# Nanobody mutations against a PrcB family protein

The target is a protease complex subunit PrcB family protein from Thermaceae.

Target sequence: PRRKPGPNPPAFLTWPPAPSVDFRTRSVAAFFWGLKPTGGYGLEVVGITYAGGTARVILNLQSPRPGAIVTQALTSPYVILELERVSRVVFTEPSGRVLAEARE

Starting nanobody, numbered sequentially along the chain: QLQLVESGGGLVQAGGSLRLSCTASGSGSPTGWFRQGPGKEREFVAYISSRNGNAYYADSVKGRFTISRDNAKNTLYLQMNSLKSEDTAVYYCAAVVKGPYPPSFVWGKGTRVTVSS

All structures and outcomes here are computed predictions, with no binding measurements behind them.

## S49Y/N52Y

Binder Ser49 hydrogen-bonds to target Glu44, and binder Asn52 grazes target Gln62. What happens when both become tyrosine?

Result: The variant ranks far worse than the starting sequence. No reliable pose emerges, perhaps because a ring cannot fit where serine meets the target.

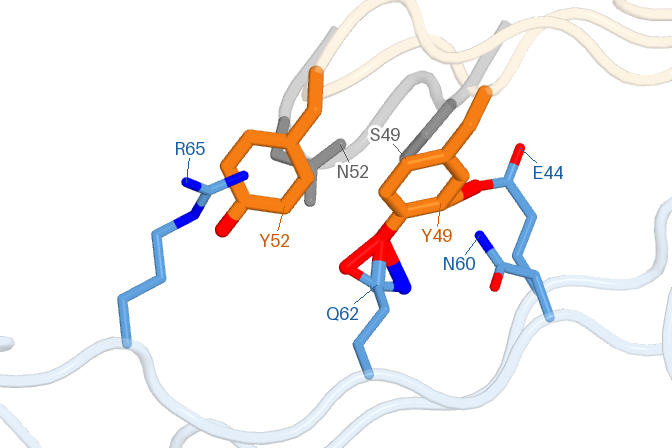
S49Y/N52Y near target Glu44 and Gln62, with old side chains gray, new ones orange and target residues blue. The close-ups each come from a single predicted structure, whose polar contacts are dashed; the text follows the consensus of the predictions, so the two can differ.

## Y47A/S49T

Binder Tyr47 lies against target Glu44, Val46 and Asn60 and, like binder Ser49, hydrogen-bonds to that glutamate. How do alanine and threonine compare?

Result: Predicted affinity decreases sharply, and the binder's placement becomes uncertain. Either the missing phenol or threonine's extra methyl could be responsible.

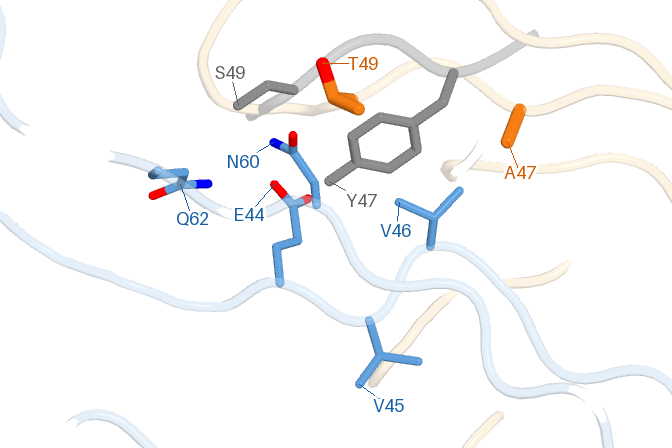
Y47A/S49T beside target Glu44, Val46 and Asn60.

## V96D/P102S

Binder Val96 touches target Val45, and binder Pro102 touches target Ile80. What do polar replacements do?

Result: The ranking holds about level, and the parent sequence stays. Neither new residue keeps a steady contact, but binder Phe105 gains target Val45 and Val46, which may compensate.

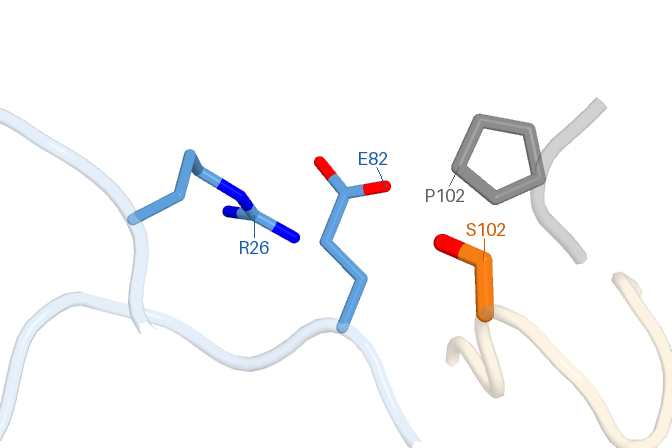
P102S near target Arg26 and Glu82, with the old binder laid onto the new pose.

## P102G/P103L

Binder Pro102 rests on target Ile80, while binder Pro103 shares a backbone hydrogen bond with target Glu82. What follows from replacing both prolines?

Result: The variant outperforms in silico and becomes the parent sequence. Binder Gly102 only brushes target Ile80, but binder Leu103 pairs its backbone with both Ile80 and Glu82. Leucine has the amide hydrogen that proline lacks, which probably permits the added bond to this strand; glycine's flexibility may also contribute.

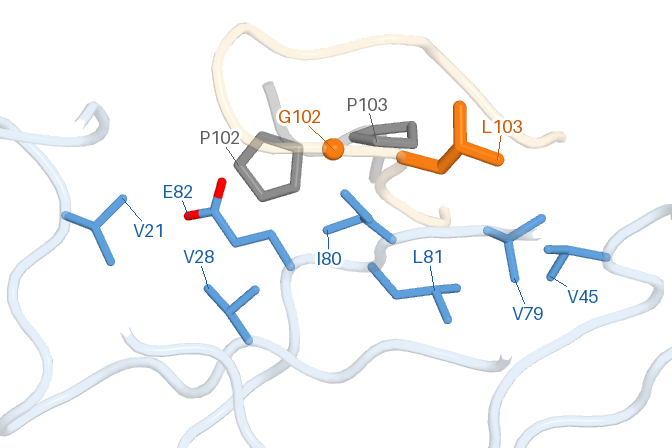
P102G/P103L along target Val79, Ile80 and Glu82.

## F105I

Binder Phe105 covers target Gly47 and Ile48. How does a smaller, branched hydrophobic side chain fare?

Result: Predicted affinity increases, and F105I is carried forward. Binder Ile105 keeps both partners, and binder Trp107 now reaches target Thr49. Binder Phe44 loses target Ile58, and binder Tyr56 loses a hydrogen bond to target Asn60. Isoleucine may sit more comfortably against this strand, though the contacts alone do not explain the gain.

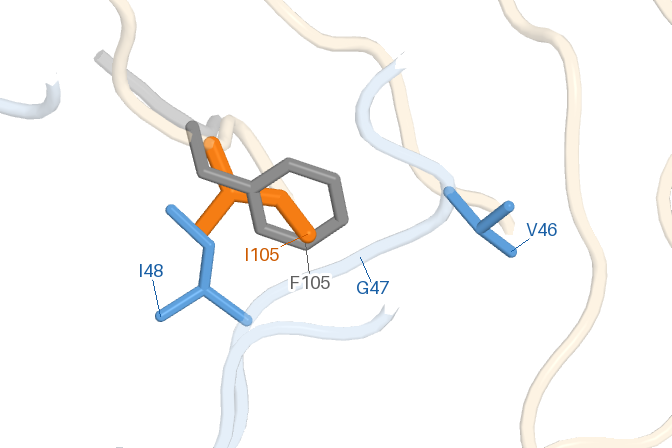
F105I beside target Val46, Gly47 and Ile48.

## Y56L/V96R

Binder Tyr56 contacts target Asn60, and binder Val96 contacts target Val45. What do leucine and arginine change?

Result: This pair ranks better and joins the parent sequence. Both contacts persist, and binder Arg96 adds a hydrogen bond to the backbone of target Val45. Binder Leu103 gains target Val79, while binder Trp107 leaves target Thr49. Arginine's long reach to a backbone carbonyl is a plausible cause, but its effect cannot be separated from Y56L.

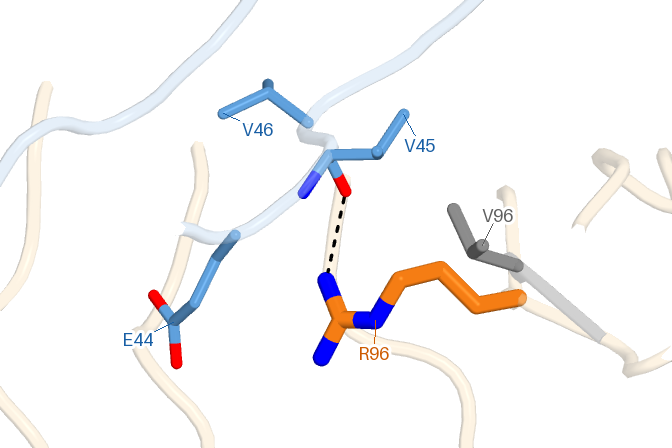
V96R beside target Glu44, Val45 and Val46.

## R96L/G102R

Binder Arg96 bonds to the backbone of target Val45, and binder Gly102 skims target Ile80, Leu81 and Glu82. What if they become leucine and arginine?

Result: The variant underperforms by a wide margin in silico. Binder Arg102 forms a salt bridge with target Glu82, but binder Leu96 touches target Val45 without a hydrogen bond. Binder Ser49, Ser50 and Arg51 also lose bonds, to target Gln62, Glu44 and Gly40 respectively. These losses seem to outweigh the salt bridge.

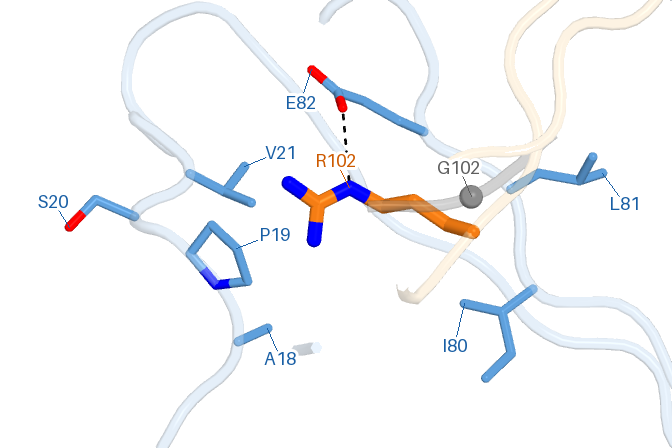
G102R near target Ile80, Leu81 and Glu82.

## Y47F/R96K

Binder Tyr47 hydrogen-bonds to target Glu44, as binder Arg96 does to target Val45. How do two conservative mutations perform?

Result: They rank worse. Both new side chains still touch their partners, but neither hydrogen-bonds, and binder Arg51 loses its bond to target Gly40. The hydroxyl, the guanidinium or both appear to supply something that similar shape and charge cannot.

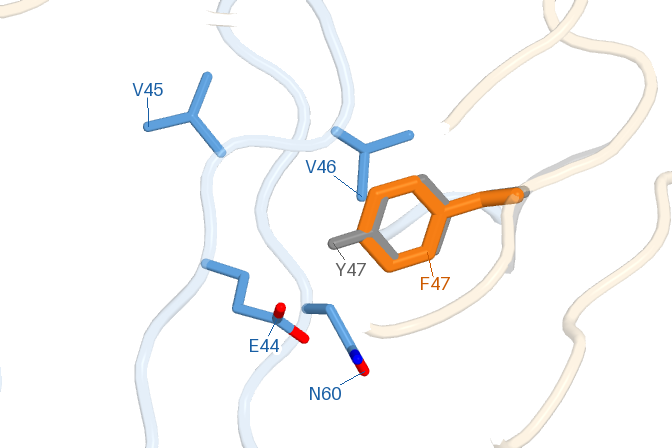
Y47F beside target Glu44 and Val46.

## Y101L

Binder Tyr101 leans on target loop residues Ser20 and Val21, bonding to the serine's backbone. What does leucine do here?

Result: Predicted affinity is essentially unchanged, and tyrosine is retained. Binder Leu101 meets target Val21 and Val28, so hydrophobic contact may offset the lost bond.

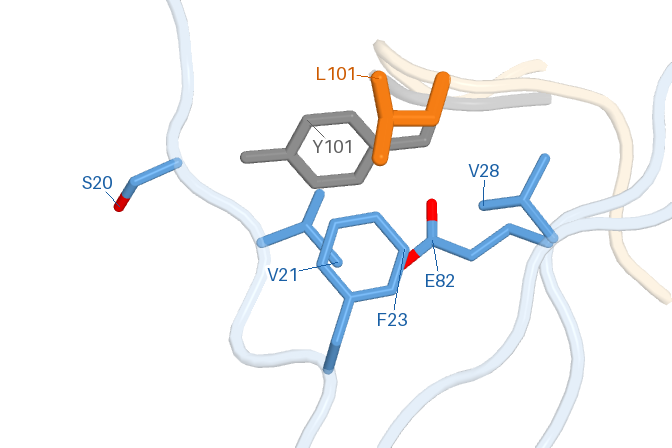
Y101L near target Ser20, Val21 and Val28.

## Y47G/S104G

Binder Tyr47 engages target Glu44 and Val46, whereas binder Ser104 scarcely reaches target Glu82. What happens with glycine at both positions?

Result: The variant ranks far worse and has no dependable pose. Loss of the tyrosine is the likelier cause, given its contacts, although a looser loop could contribute.

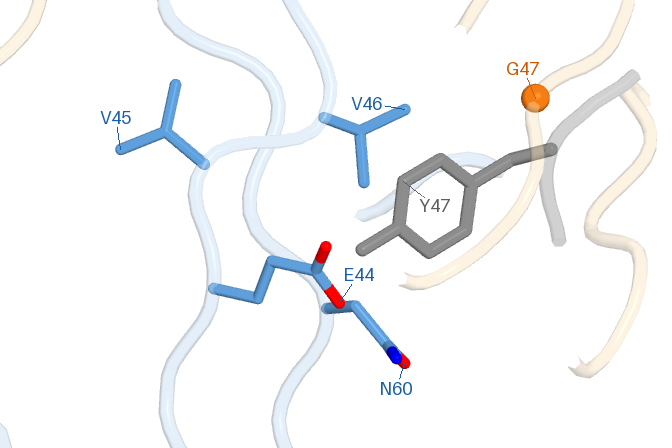
Y47G beside target Glu44, Val46 and Asn60.

## R96E/G102Y

Binder Arg96 donates a hydrogen bond to target Val45, and binder Gly102 lightly touches target Ile80 through Glu82. How does a charge reversal combine with an added ring?

Result: Predicted affinity decreases. Binder Tyr102 spreads across target Pro19, Val21, Val28, Ile80 and Glu82, but binder Tyr101 loses its packing against target Ser20 and Val21. Binder Glu96 hardly reaches target Val45. The ring may simply displace its neighbour, while glutamate cannot donate arginine's bond.

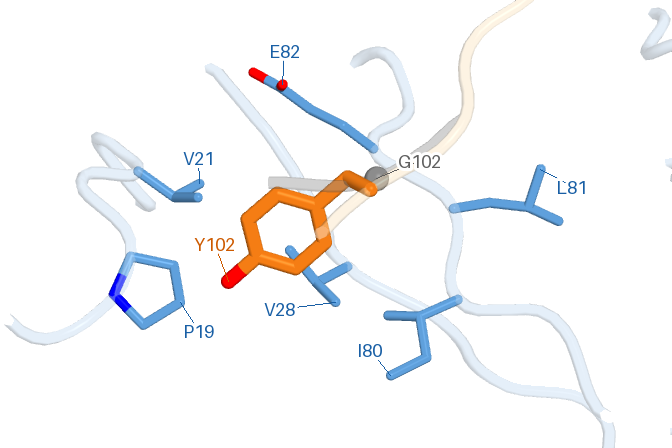
G102Y among target Pro19, Val21, Val28 and Ile80.

## R51G/N52L

Binder Arg51 lies over target Gly42 and hydrogen-bonds to target Gly40, Glu44 and Gln62; binder Asn52 just brushes that glutamine. What do glycine and leucine bring?

Result: The pair underperforms in silico. Binder Gly51 merely grazes target Glu44, and binder Leu52 finds no steady partner. Binder Ser49 and Ser50 lose bonds too, suggesting that arginine helps hold this segment in place.

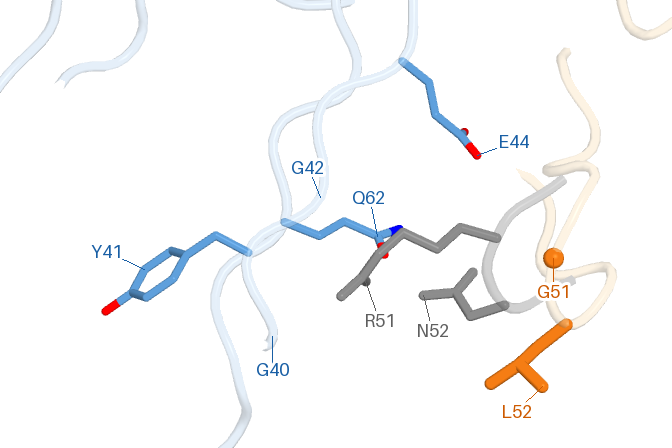
R51G/N52L near target Gly40, Gly42, Glu44 and Gln62.

## R96E/V97D

Binder Arg96 bonds to target Val45, while binder Val97 has no lasting target contact. What if both turn acidic?

Result: The variant ranks worse. Binder Glu96 only skims target Val45, binder Asp97 stays unengaged, and binder Ser50 and Arg51 lose bonds. The missing donor, or repulsion from nearby target Glu44, could explain the decline.

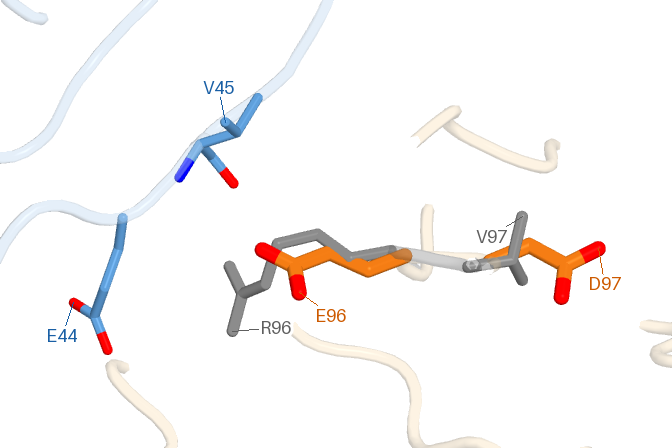
R96E/V97D near target Glu44 and Val45.

## S49N/G102Y

Binder Ser49 bridges target Glu44 and Gln62 through hydrogen bonds, and binder Gly102 grazes target Ile80 through Glu82. How do larger residues fare?

Result: Predicted affinity decreases steeply. Binder Tyr102 adds contacts with target Val21 and Val28, but binder Asn49 bonds only to target Glu44. Binder Ser50 loses its backbone bond to that glutamate, and binder Arg51 leaves target Gly40 and Gly42. Either larger side chain might shift this segment.

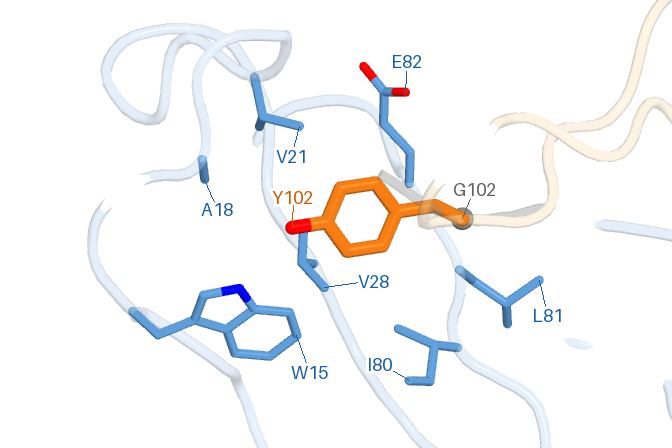
G102Y among target Val21, Val28, Ile80 and Glu82.

## G99A/L103D

Binder Gly99 brushes target Glu82. Binder Leu103 nestles against target Val45 and Val79 while pairing its backbone with target Ile80 and Glu82. What do alanine and aspartate do?

Result: In silico, the variant underperforms. Binder Ala99 contacts target Glu82, and binder Tyr101 and Ser104 gain bonds to it. Binder Asp103 keeps the backbone pairing but loses both valines, while binder Ser49, Ser50 and Arg96 lose bonds. A carboxylate probably suits this hydrophobic patch poorly.

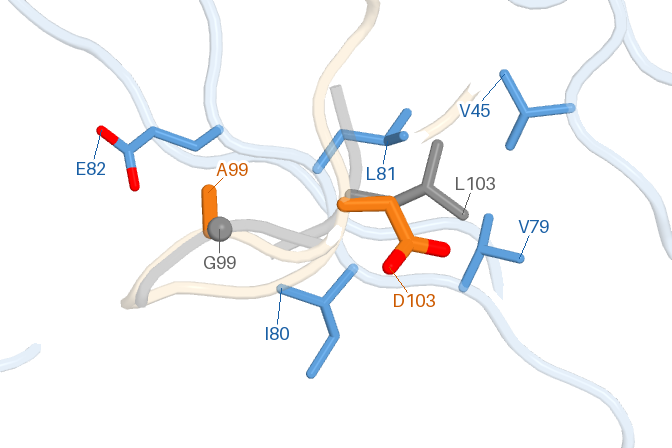
G99A/L103D near target Val45, Val79 and Glu82.

## S49N/N52Q

Binder Ser49 bonds to target Glu44 and Gln62, and binder Asn52 skims the latter. What if both grow but remain polar?

Result: The ranking is far worse. Binder Asn49 keeps both bonds and binder Gln52 remains marginal, yet binder Ser50 loses its bond to target Glu44, and binder Arg51 leaves target Gly40 and Gly42. Extra bulk, most plausibly at binder position 49, may push these neighbours out of place.

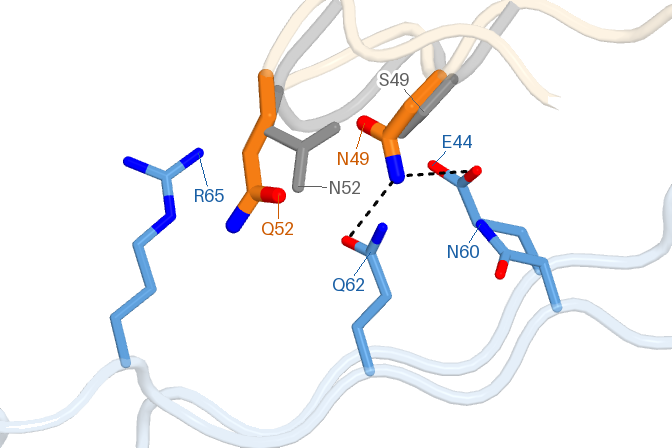
S49N/N52Q near target Glu44, Asn60 and Gln62.

## G102R/I105F

Binder Gly102 lightly meets target Ile80 through Glu82, and binder Ile105 sits on target Gly47 and Ile48. How do arginine and phenylalanine compare?

Result: The variant heavily underperforms the parent sequence in silico. Binder Arg102 bonds to target Ser20 and forms a salt bridge with target Glu82, while binder Phe105 spans target Val45 through Ile48. However, binder Tyr101 loses packing, and binder Arg51 loses its bond to target Gly40. Undoing F105I likely explains part of the drop, and crowding by arginine may add to it.

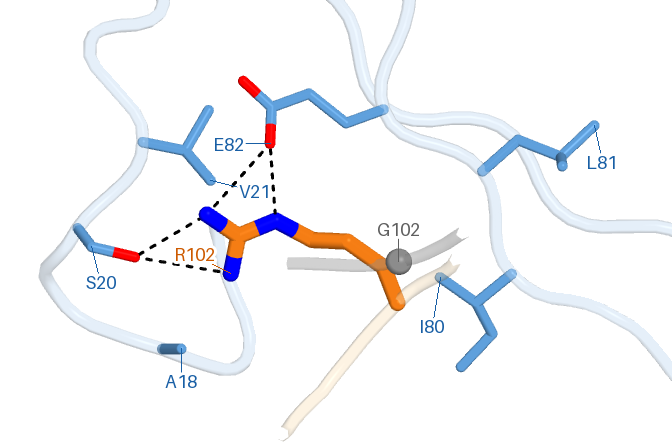
G102R near target Ser20, Val21, Ile80 and Glu82.

## Y56L/V96R/P102G/P103L/F105I

The best design carries these five mutations. It ranks far better than the starting nanobody, and its predicted interface is moderately confident.

Final sequence: QLQLVESGGGLVQAGGSLRLSCTASGSGSPTGWFRQGPGKEREFVAYISSRNGNALYADSVKGRFTISRDNAKNTLYLQMNSLKSEDTAVYYCAARVKGPYGLSIVWGKGTRVTVSS

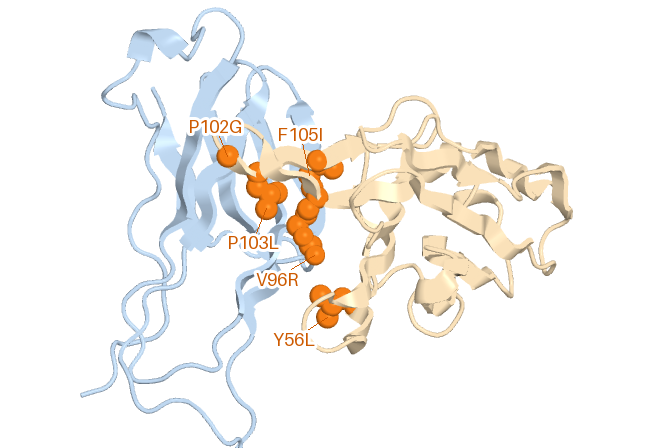
The final complex, with the target pale blue, the binder pale orange and the mutated side chains as orange spheres.

## What this target wants from a binder

The predictions favor a closely fitted polar network around target Glu44, built from binder Tyr47, a small Ser49, the Ser50 backbone and Arg51. Binder Arg96 extends it by donating a hydrogen bond to the backbone of target Val45.

Along the target's strands, they favor a flexible binder Gly102, a Leu103 that offers both backbone pairing and hydrophobic contact, and isoleucine over phenylalanine at binder position 105. Only that last gain was isolated by a single mutation. Binder position 101 accepts tyrosine or leucine, and binder Leu56 maintains contact with target Asn60. Binder Phe34 and Phe44 cover target Val46 but were never varied.

The predictions disfavor variants that enlarge binder position 49, trim 47 or 51, replace the arginine at 96, or put bulk at 102 or an acid at 103. New contacts, even a salt bridge, do not appear to repay disruption of the network around target Glu44.